We begin with a nanobody that lies across a helix of an archaeal DUF5615 domain-containing protein, with CDR3 on the helix and CDR2 reaching a neighbouring loop and strand.

Here is the target: MKFIADENVPLKAIEKLREDMDIKSVIEIKKGMRDLEIVKISSEEKAVIITFDKDFGRLATVSKVKPFGVILLRIQPKSIEYIYKYIKWLIKMNINFNGKLIIARENNIREIKIK

And here is the starting binder: EVQLVESGGGLVQAGGSLRLSCAASGRTFIILGMGWFRQAPGKERTFVARIFSDGGSTYYADSVKGRFTISRDNAKNTVYLQMNSLKPEDTAIYYCAAFAVGGYGPLDEYWGQGTQVTVSS

Predicted starting complex, target first:
């Protein structure tokens, strides 16, 4: 499973996550990448988007090109360690990310089908 | 620190049922989720089921889907695993896990000591 993290996910957390998952930050590809470019990469490479940006929730539902999947983090970004441990914990569940917007909070997850 | 105590393991015949319990205790902690993992002899520990603290978000390994049900009692900080239609391949030590922040410590997974489940053919 491939993942692509938006620039609002700290690069140091992404570096730690590479020990457990196939993940790249958009910063490592191109500075200033537009949200629709990220959606296109997600669709073409079958990569799940990880982001703190609520606008990806809306884009996942309204865009002509649908992302492969989106994880919208709705957690407090307390520290680099908190972020990567939460993401690591989340991906170790048996969640089917394909075709879904996952709204991930400390106390629950909401799954929304992308149409 | 969070302490986890499992109970309810034992010997059961194939097709039977068991209910595991895990109680979390300790000073000042916030639990984000609790779950179950299992380790068969000579194998790695593998995911079984997890439940978020709201009690409504549950996830299962494919091998147990439809047979096992995870639930929790938030008032008691207790998670349950109802195991139905048990198979010999379910034989393992079952470990409770909690994803939590205790005191000023980091966010981490905390583990119980495990309870043996043996399913005879």
């Amino acid at each position: 499973m491939k993942f692509i993290a938006d620039e609002n996910v700290p690069l140091k957390a992404i570096e730690k996550l590479r020990e457990d998952m196939d993940i790249k930050s958009v910063i490592e590809i191109k500075k200033g990448m537009r949200d629709l470019e990220i959606v296109k990469i997600s669709s073409e490479e079958k990569a799940v988007i990880i982001t703190f940006d609520k606008d990806f929730g809306r884009l996942a539902t309204v865009s002509k090109v649908k992302p492969f999947g989106v994880i919208l983090l709705r957690i407090q970004p307390k520290s680099i360690e908190y972020i990567y441990k939460y993401i690591k914990w989340l991906i170790k569940m048996n969640i089917n990310f394909n075709g879904k917007l996952i709204i991930a909070r400390e106390n629950n997850i909401r799954e929304i089908k992308i149409k | 620190e969070v302490q986890l105590v499992e109970s309810g393991g034992g010997l059961v015949q194939a097709g039977g049922s068991l209910r595991l319990s895990c109680a979390a205790s300790g000073r000042t902690f916030i639990i984000l989720g609790m779950g179950w993992f299992r380790q068969a002899p000579g194998k790695e520990r593998t995911f079984v089921a997890r439940i978020f603290s709201d009690g409504g978000s549950t996830y299962y390994a494919d091998s147990v889907k439809g047979r096992f049900t995870i639930s929790r009692d938030n008032a008691k900080n207790t998670v349950y695993l109802q195991m139905n239609s048990l198979k010999p391949e379910d034989t393992a030590i079952y470990y409770c896990a909690a994803f939590a922040v205790g005191g000023y410590g980091p966010l981490d997974e905390y583990w119980g000591q495990g309870t043996q489940v043996t399913v005879s053919s």

Numbering is sequential along each chain, with no antibody scheme. The target's helix presents Tyr82, Lys85, Tyr86, Trp89 and Met93, and the loop and strand offer Glu106 through Glu111. Every structure and outcome here is computed, and none is measured. Each mutant faces the incumbent, the best design so far.

We start in CDR3 with p.Phe99Trp, whose predicted interaction loses strength against the incumbent. The binder's Phe99 rests on the target's Tyr86 and Trp89. Tryptophan yields no reliable pose, so excess bulk is only an inference.

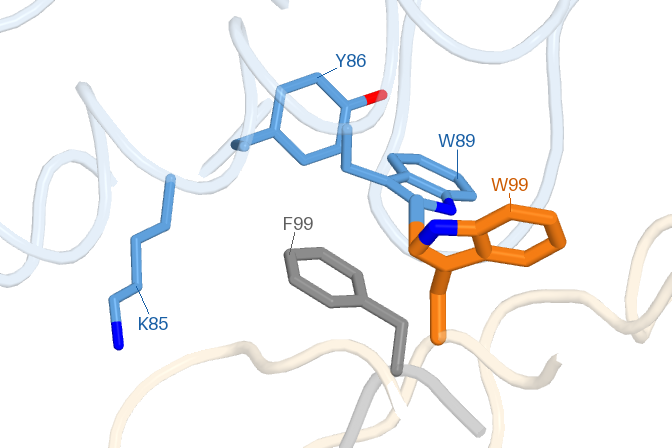
Here is p.Phe99Trp, old side chain gray and new orange, with target Lys85, Tyr86 and Trp89 in blue. In every panel, a dashed line is a polar contact in that particular model; the discussion ignores those that don't recur across predictions.

If we made p.Leu107Trp, binding would probably be compromised. This CDR3 leucine lies against target Tyr82 and Tyr86, and its backbone hydrogen-bonds to Lys85. The mutant cannot be placed with confidence, perhaps because an indole is too large here.

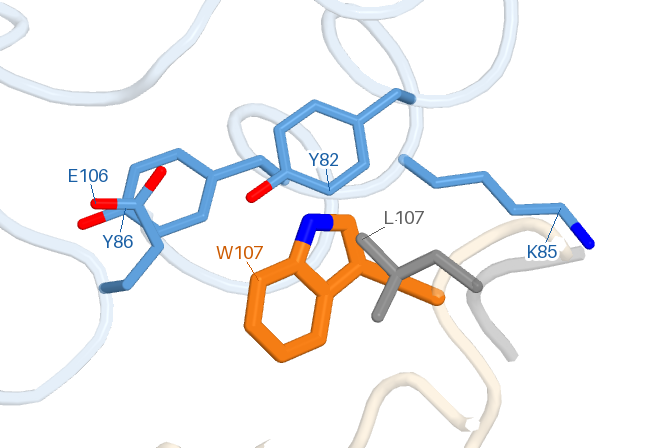
We see p.Leu107Trp with target Tyr82, Lys85, Tyr86 and Glu106.

Under p.Gly33Val, in CDR1, predicted affinity moves downward. The glycine only grazes target Trp89, and valine leaves the pose uncertain. A branched side chain may crowd the site or restrict the loop's backbone.

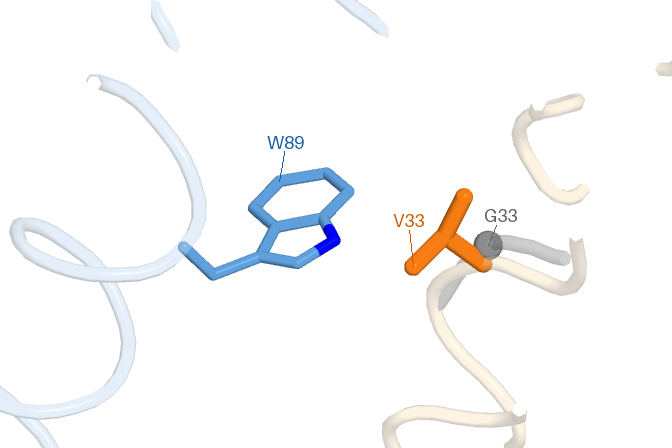
This is p.Gly33Val beside target Trp89.

Expected affinity after p.Phe99Ser is reduced. No dependable pose emerges, but a small polar side chain presumably cannot cover target Tyr86 and Trp89 as phenylalanine does.

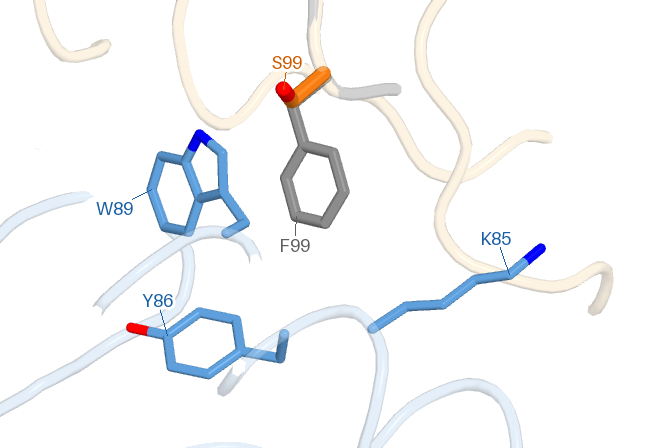
Target Lys85, Tyr86 and Trp89 appear with p.Phe99Ser.

In CDR2, the modelled interaction of p.Ser53Tyr is weaker than the incumbent's. Serine just brushes target Glu106 and Asn107. Tyrosine's placement is unresolved, and there may be little room for a ring against that loop.

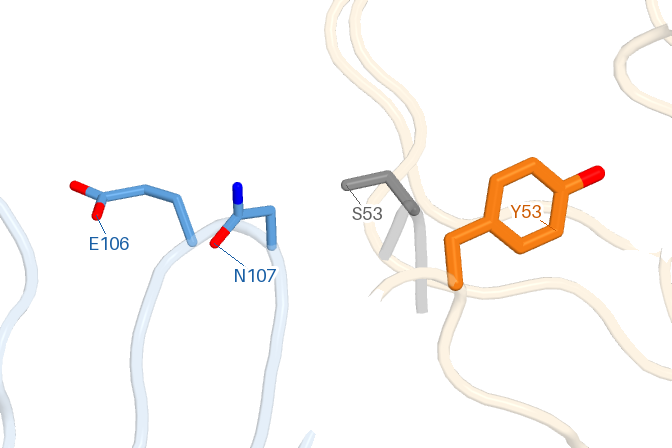
Here is p.Ser53Tyr with target Glu106 and Asn107.

With p.Ser53Phe, binding would probably suffer. Again there is no trustworthy pose. Since phenylalanine lacks tyrosine's hydroxyl, that group alone is unlikely to be the trouble.

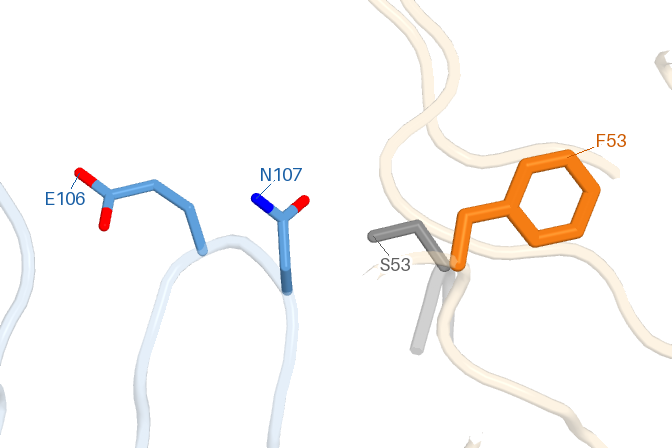
We see p.Ser53Phe with target Glu106 and Asn107.

Under p.Leu107Asp, computed affinity falls. The new contacts are uncertain, but trading leucine for a carboxylate plausibly gives up hydrophobic packing on target Tyr82 and Tyr86.

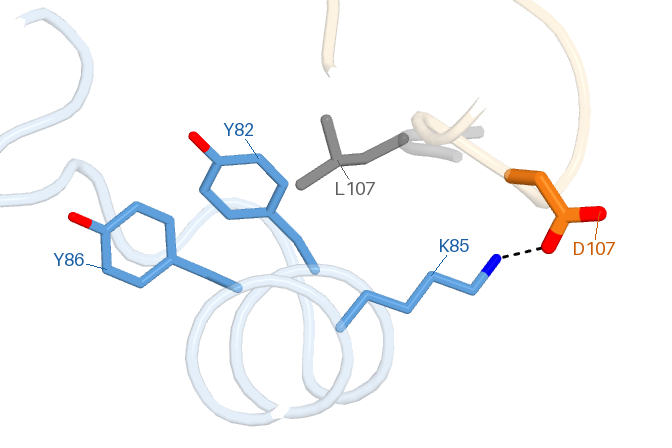
This is p.Leu107Asp with target Tyr82, Lys85 and Tyr86.

Predicted affinity after p.Phe52Glu is lower. The binder's Phe52, in CDR2, bridges Trp89 and Met93 on the target's helix and Asn107, Asn108 and Ile109 beside it. Glutamate gives no settled pose, and burying its charge there would likely be costly.

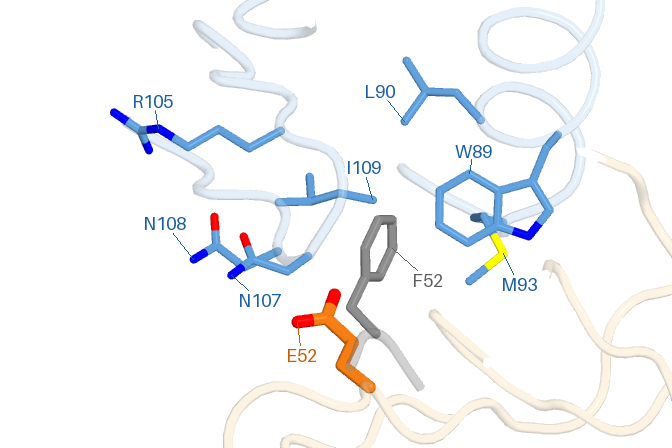
Here is p.Phe52Glu among target residues including Trp89, Met93 and Ile109.

The p.Asp108Tyr mutant is predicted to lose strength against the incumbent. This CDR3 aspartate forms a salt bridge with target Lys85. We cannot place the mutant reliably, but a neutral tyrosine cannot supply that charge pairing, which may explain the loss.

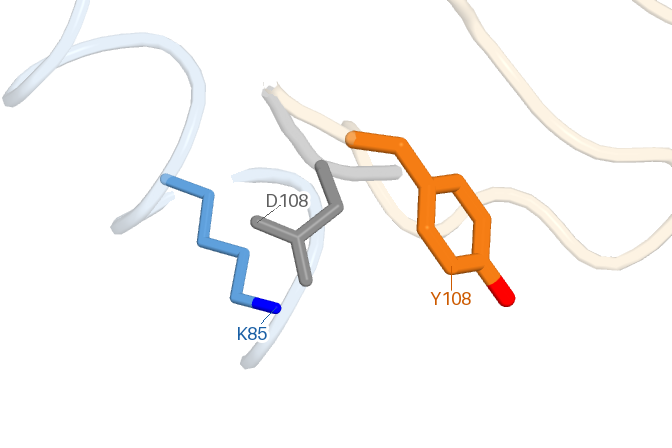
We see p.Asp108Tyr beside target Lys85.

Making p.Asp54Gln would probably compromise binding. In CDR2, the aspartate touches target Asn107 and Asn108 and shares a backbone-to-backbone hydrogen bond with Asn107. Glutamine could in principle keep that bond, and its pose is doubtful, so the contacts leave this unexplained.

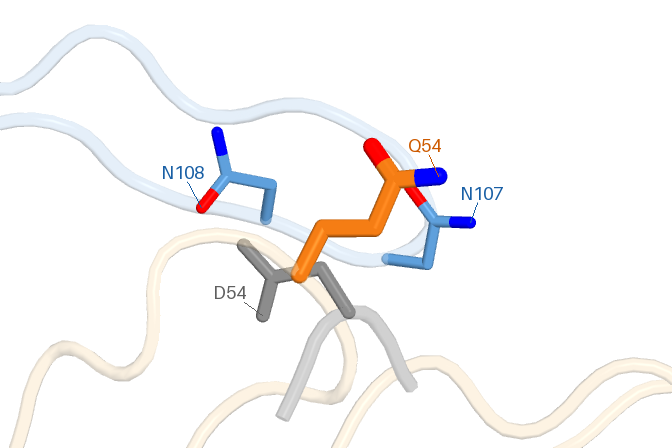
Target Asn107 and Asn108 appear with p.Asp54Gln.

Under p.Leu107Arg, modelled affinity drops, with no convincing pose. Arginine would bring positive charge near target Lys85. With tryptophan and aspartate also losing, I infer that the patch at target Tyr82 and Tyr86 prefers a moderate, nonpolar side chain.

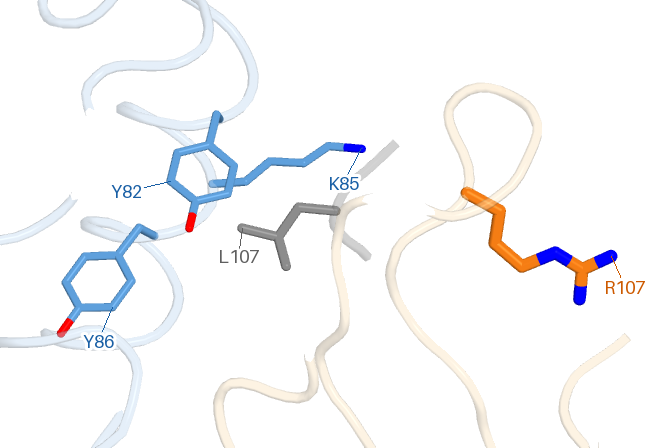
Here p.Leu107Arg is laid onto the earlier design's pose, with target Tyr82, Lys85 and Tyr86.

Affinity after p.Tyr59Lys is predicted to be reduced. This CDR2 tyrosine sets its ring against target Met93, Ile95 and Ile109 and hydrogen-bonds to Glu111. Lysine might pair with that glutamate but probably cannot replace the ring, and its placement stays uncertain.

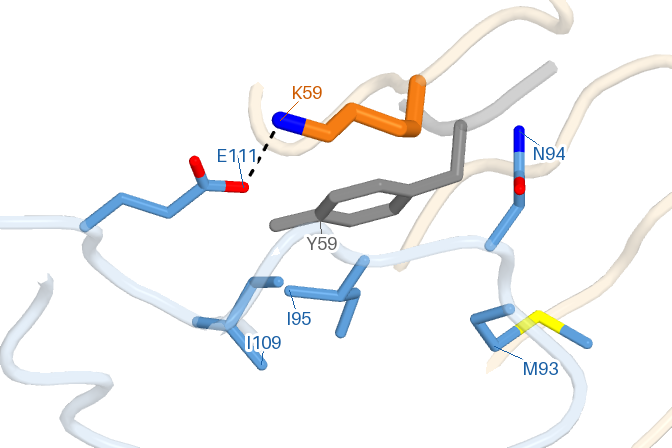
This is p.Tyr59Lys with target Met93, Asn94, Ile95, Ile109 and Glu111.

The computed interaction of p.Ser53Asp loses strength against the incumbent, which is still the starting design. The pose is unclear, though an acid could repel target Glu106. Taken with the aromatic swaps, this suggests the position suits something small and neutral.

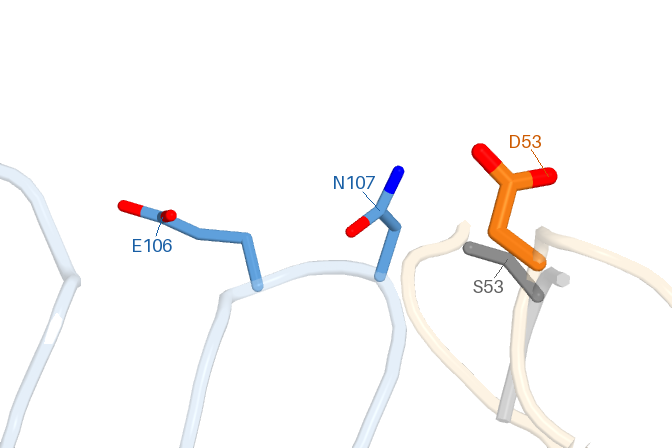
We see p.Ser53Asp with target Glu106 and Asn107.

If we made p.Leu32Phe, in CDR1, binding would probably be improved. Leucine touches target Tyr86 and Glu106, whereas phenylalanine keeps only Glu106, and the binder's Asp54 loses contact with target Asn108. A ring offers a broader surface, but these contacts do not explain the gain. This mutant becomes the incumbent.

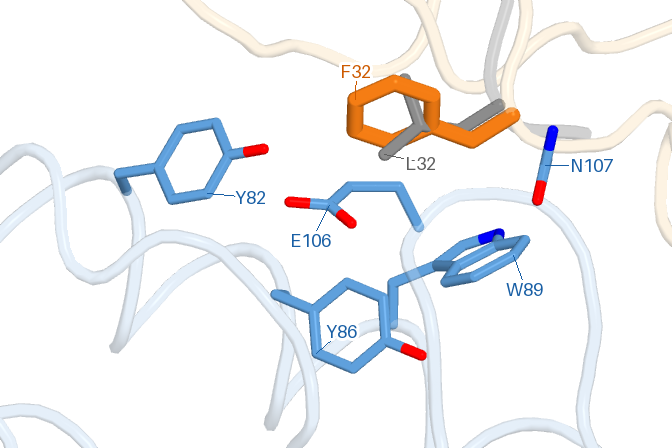
Here is p.Leu32Phe among target residues including Tyr82, Tyr86 and Glu106.

Under p.Phe99Ile, predicted affinity moves sharply downward. In the incumbent, Phe99 meets target Lys85, Tyr86 and Trp89, while the mutant has no credible pose. Isoleucine is still hydrophobic, so its branching close to the backbone may be what fits poorly. We keep the incumbent.

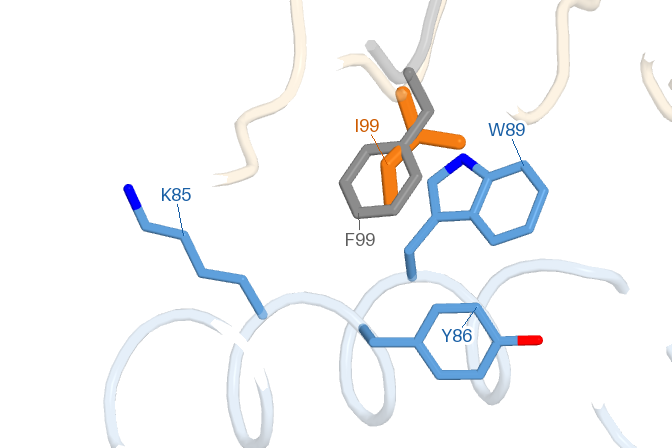
Target Lys85, Tyr86 and Trp89 appear with p.Phe99Ile.

Expected affinity after p.Arg50Gly is greatly improved. This CDR2 arginine lies against target Trp89 and Met93 and hydrogen-bonds to the Trp89 backbone, while glycine scarcely reaches Met93. The binder's Phe52 also loses Trp89.

In exchange, the binder's framework residues Phe37 and Phe47 gain contact with target Lys92, and its Asp54 regains target Asn108. My inference is that the long arginine holds the framework away from the helix, and removing it lets the surfaces settle together. A residue can make respectable contacts and still be in the way. We carry Gly50 forward with Phe32.

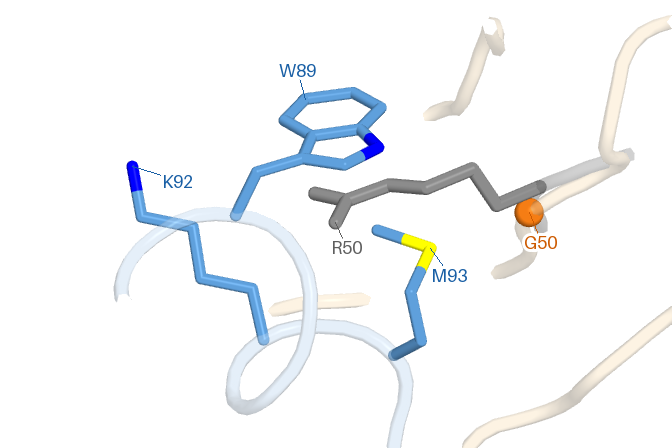
This is p.Arg50Gly with target Trp89, Lys92 and Met93.

The modelled interaction of p.Phe52Leu loses a great deal of strength against the incumbent. Leucine keeps target Met93, Asn108 and Ile109 but loses Asn107, and the backbone hydrogen bond that now joins binder Ser53 to target Asn107 disappears too. With glutamate also losing here, the flat ring may be what seats CDR2 against the target's loop. Phe52 stays.

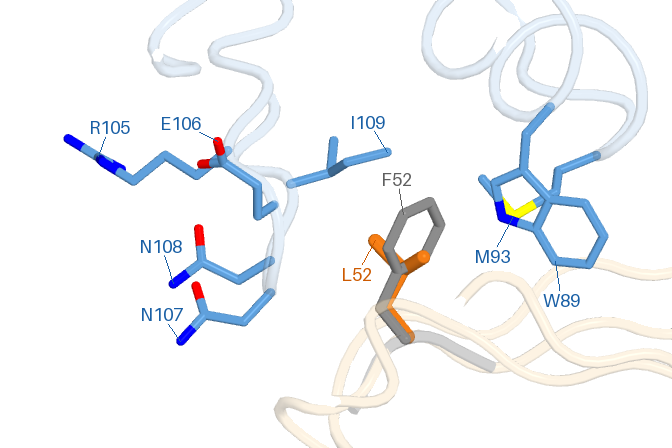
We see p.Phe52Leu among target residues including Met93, Asn107, Asn108 and Ile109.

With p.Phe99Leu, binding would probably improve. Leucine retains target Tyr86 and Trp89 and gives up Lys85. Elsewhere, binder Phe32 gains target Tyr82, while binder Leu107 loses its backbone hydrogen bond to target Lys85.

Leucine may fit because it is smaller than tryptophan or phenylalanine, greasier than serine, and branched farther out than isoleucine. Bear in mind that the other swaps here had Arg50 in the binder, so the comparison is imperfect. Leu99 joins the incumbent.

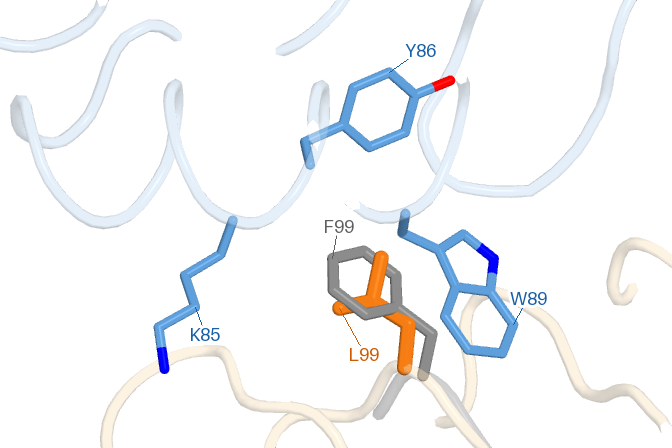
Here is p.Phe99Leu with target Lys85, Tyr86 and Trp89.

Under p.Asp54Ser, predicted affinity hardly moves. Serine keeps the backbone hydrogen bond with target Asn107 and shifts its packing from Asn108 to Asn107, while binder Tyr59 loses target Ile109. The charge seems dispensable, and given the glutamine result, a short side chain may matter more. The incumbent keeps Asp54.

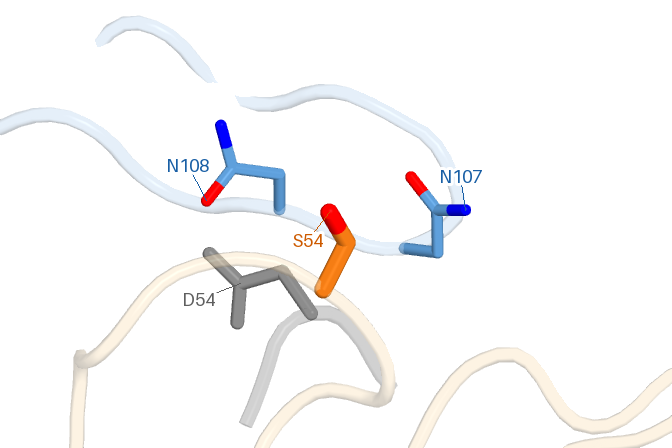
This is p.Asp54Ser with target Asn107 and Asn108.

The best design overall is therefore p.Leu32Phe+p.Arg50Gly+p.Phe99Leu. It is predicted to bind far better than the start, and its interface is modelled with confidence.

Here is its sequence: EVQLVESGGGLVQAGGSLRLSCAASGRTFIIFGMGWFRQAPGKERTFVAGIFSDGGSTYYADSVKGRFTISRDNAKNTVYLQMNSLKPEDTAIYYCAALAVGGYGPLDEYWGQGTQVTVSS

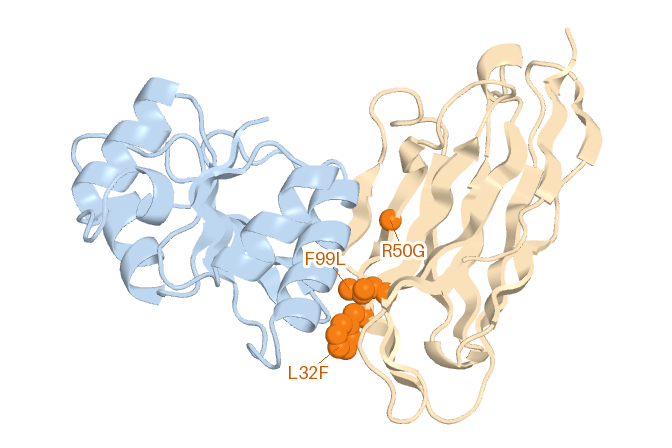
The whole final complex shows the target in pale blue, the binder in pale orange, and side chains that differ from the start as orange spheres.

So what does this target want? Along its helix, the predictions favor medium-sized hydrophobic side chains: binder Leu99 on target Tyr86 and Trp89, and binder Leu107 on target Tyr82 and Tyr86. They favor phenylalanine at binder position 32, an acid at 108 facing target Lys85, and glycine over arginine at 50. In that setting, target Lys92 meets the binder's Phe37 and Phe47 and forms a salt bridge with its Glu109.

Toward the loop and strand, they favor aromatic rings at binder positions 52 and 59, over target Met93 and Ile109, and short residues at binder 53 and 54, whose backbones bond to target Asn107. In the binder, they argue against charge at 52, 53, 59 or 107, added bulk at 33, 53, 54, 99 or 107, leucine at 52, and serine or isoleucine at 99. Shape appears to count as much as hydrophobicity.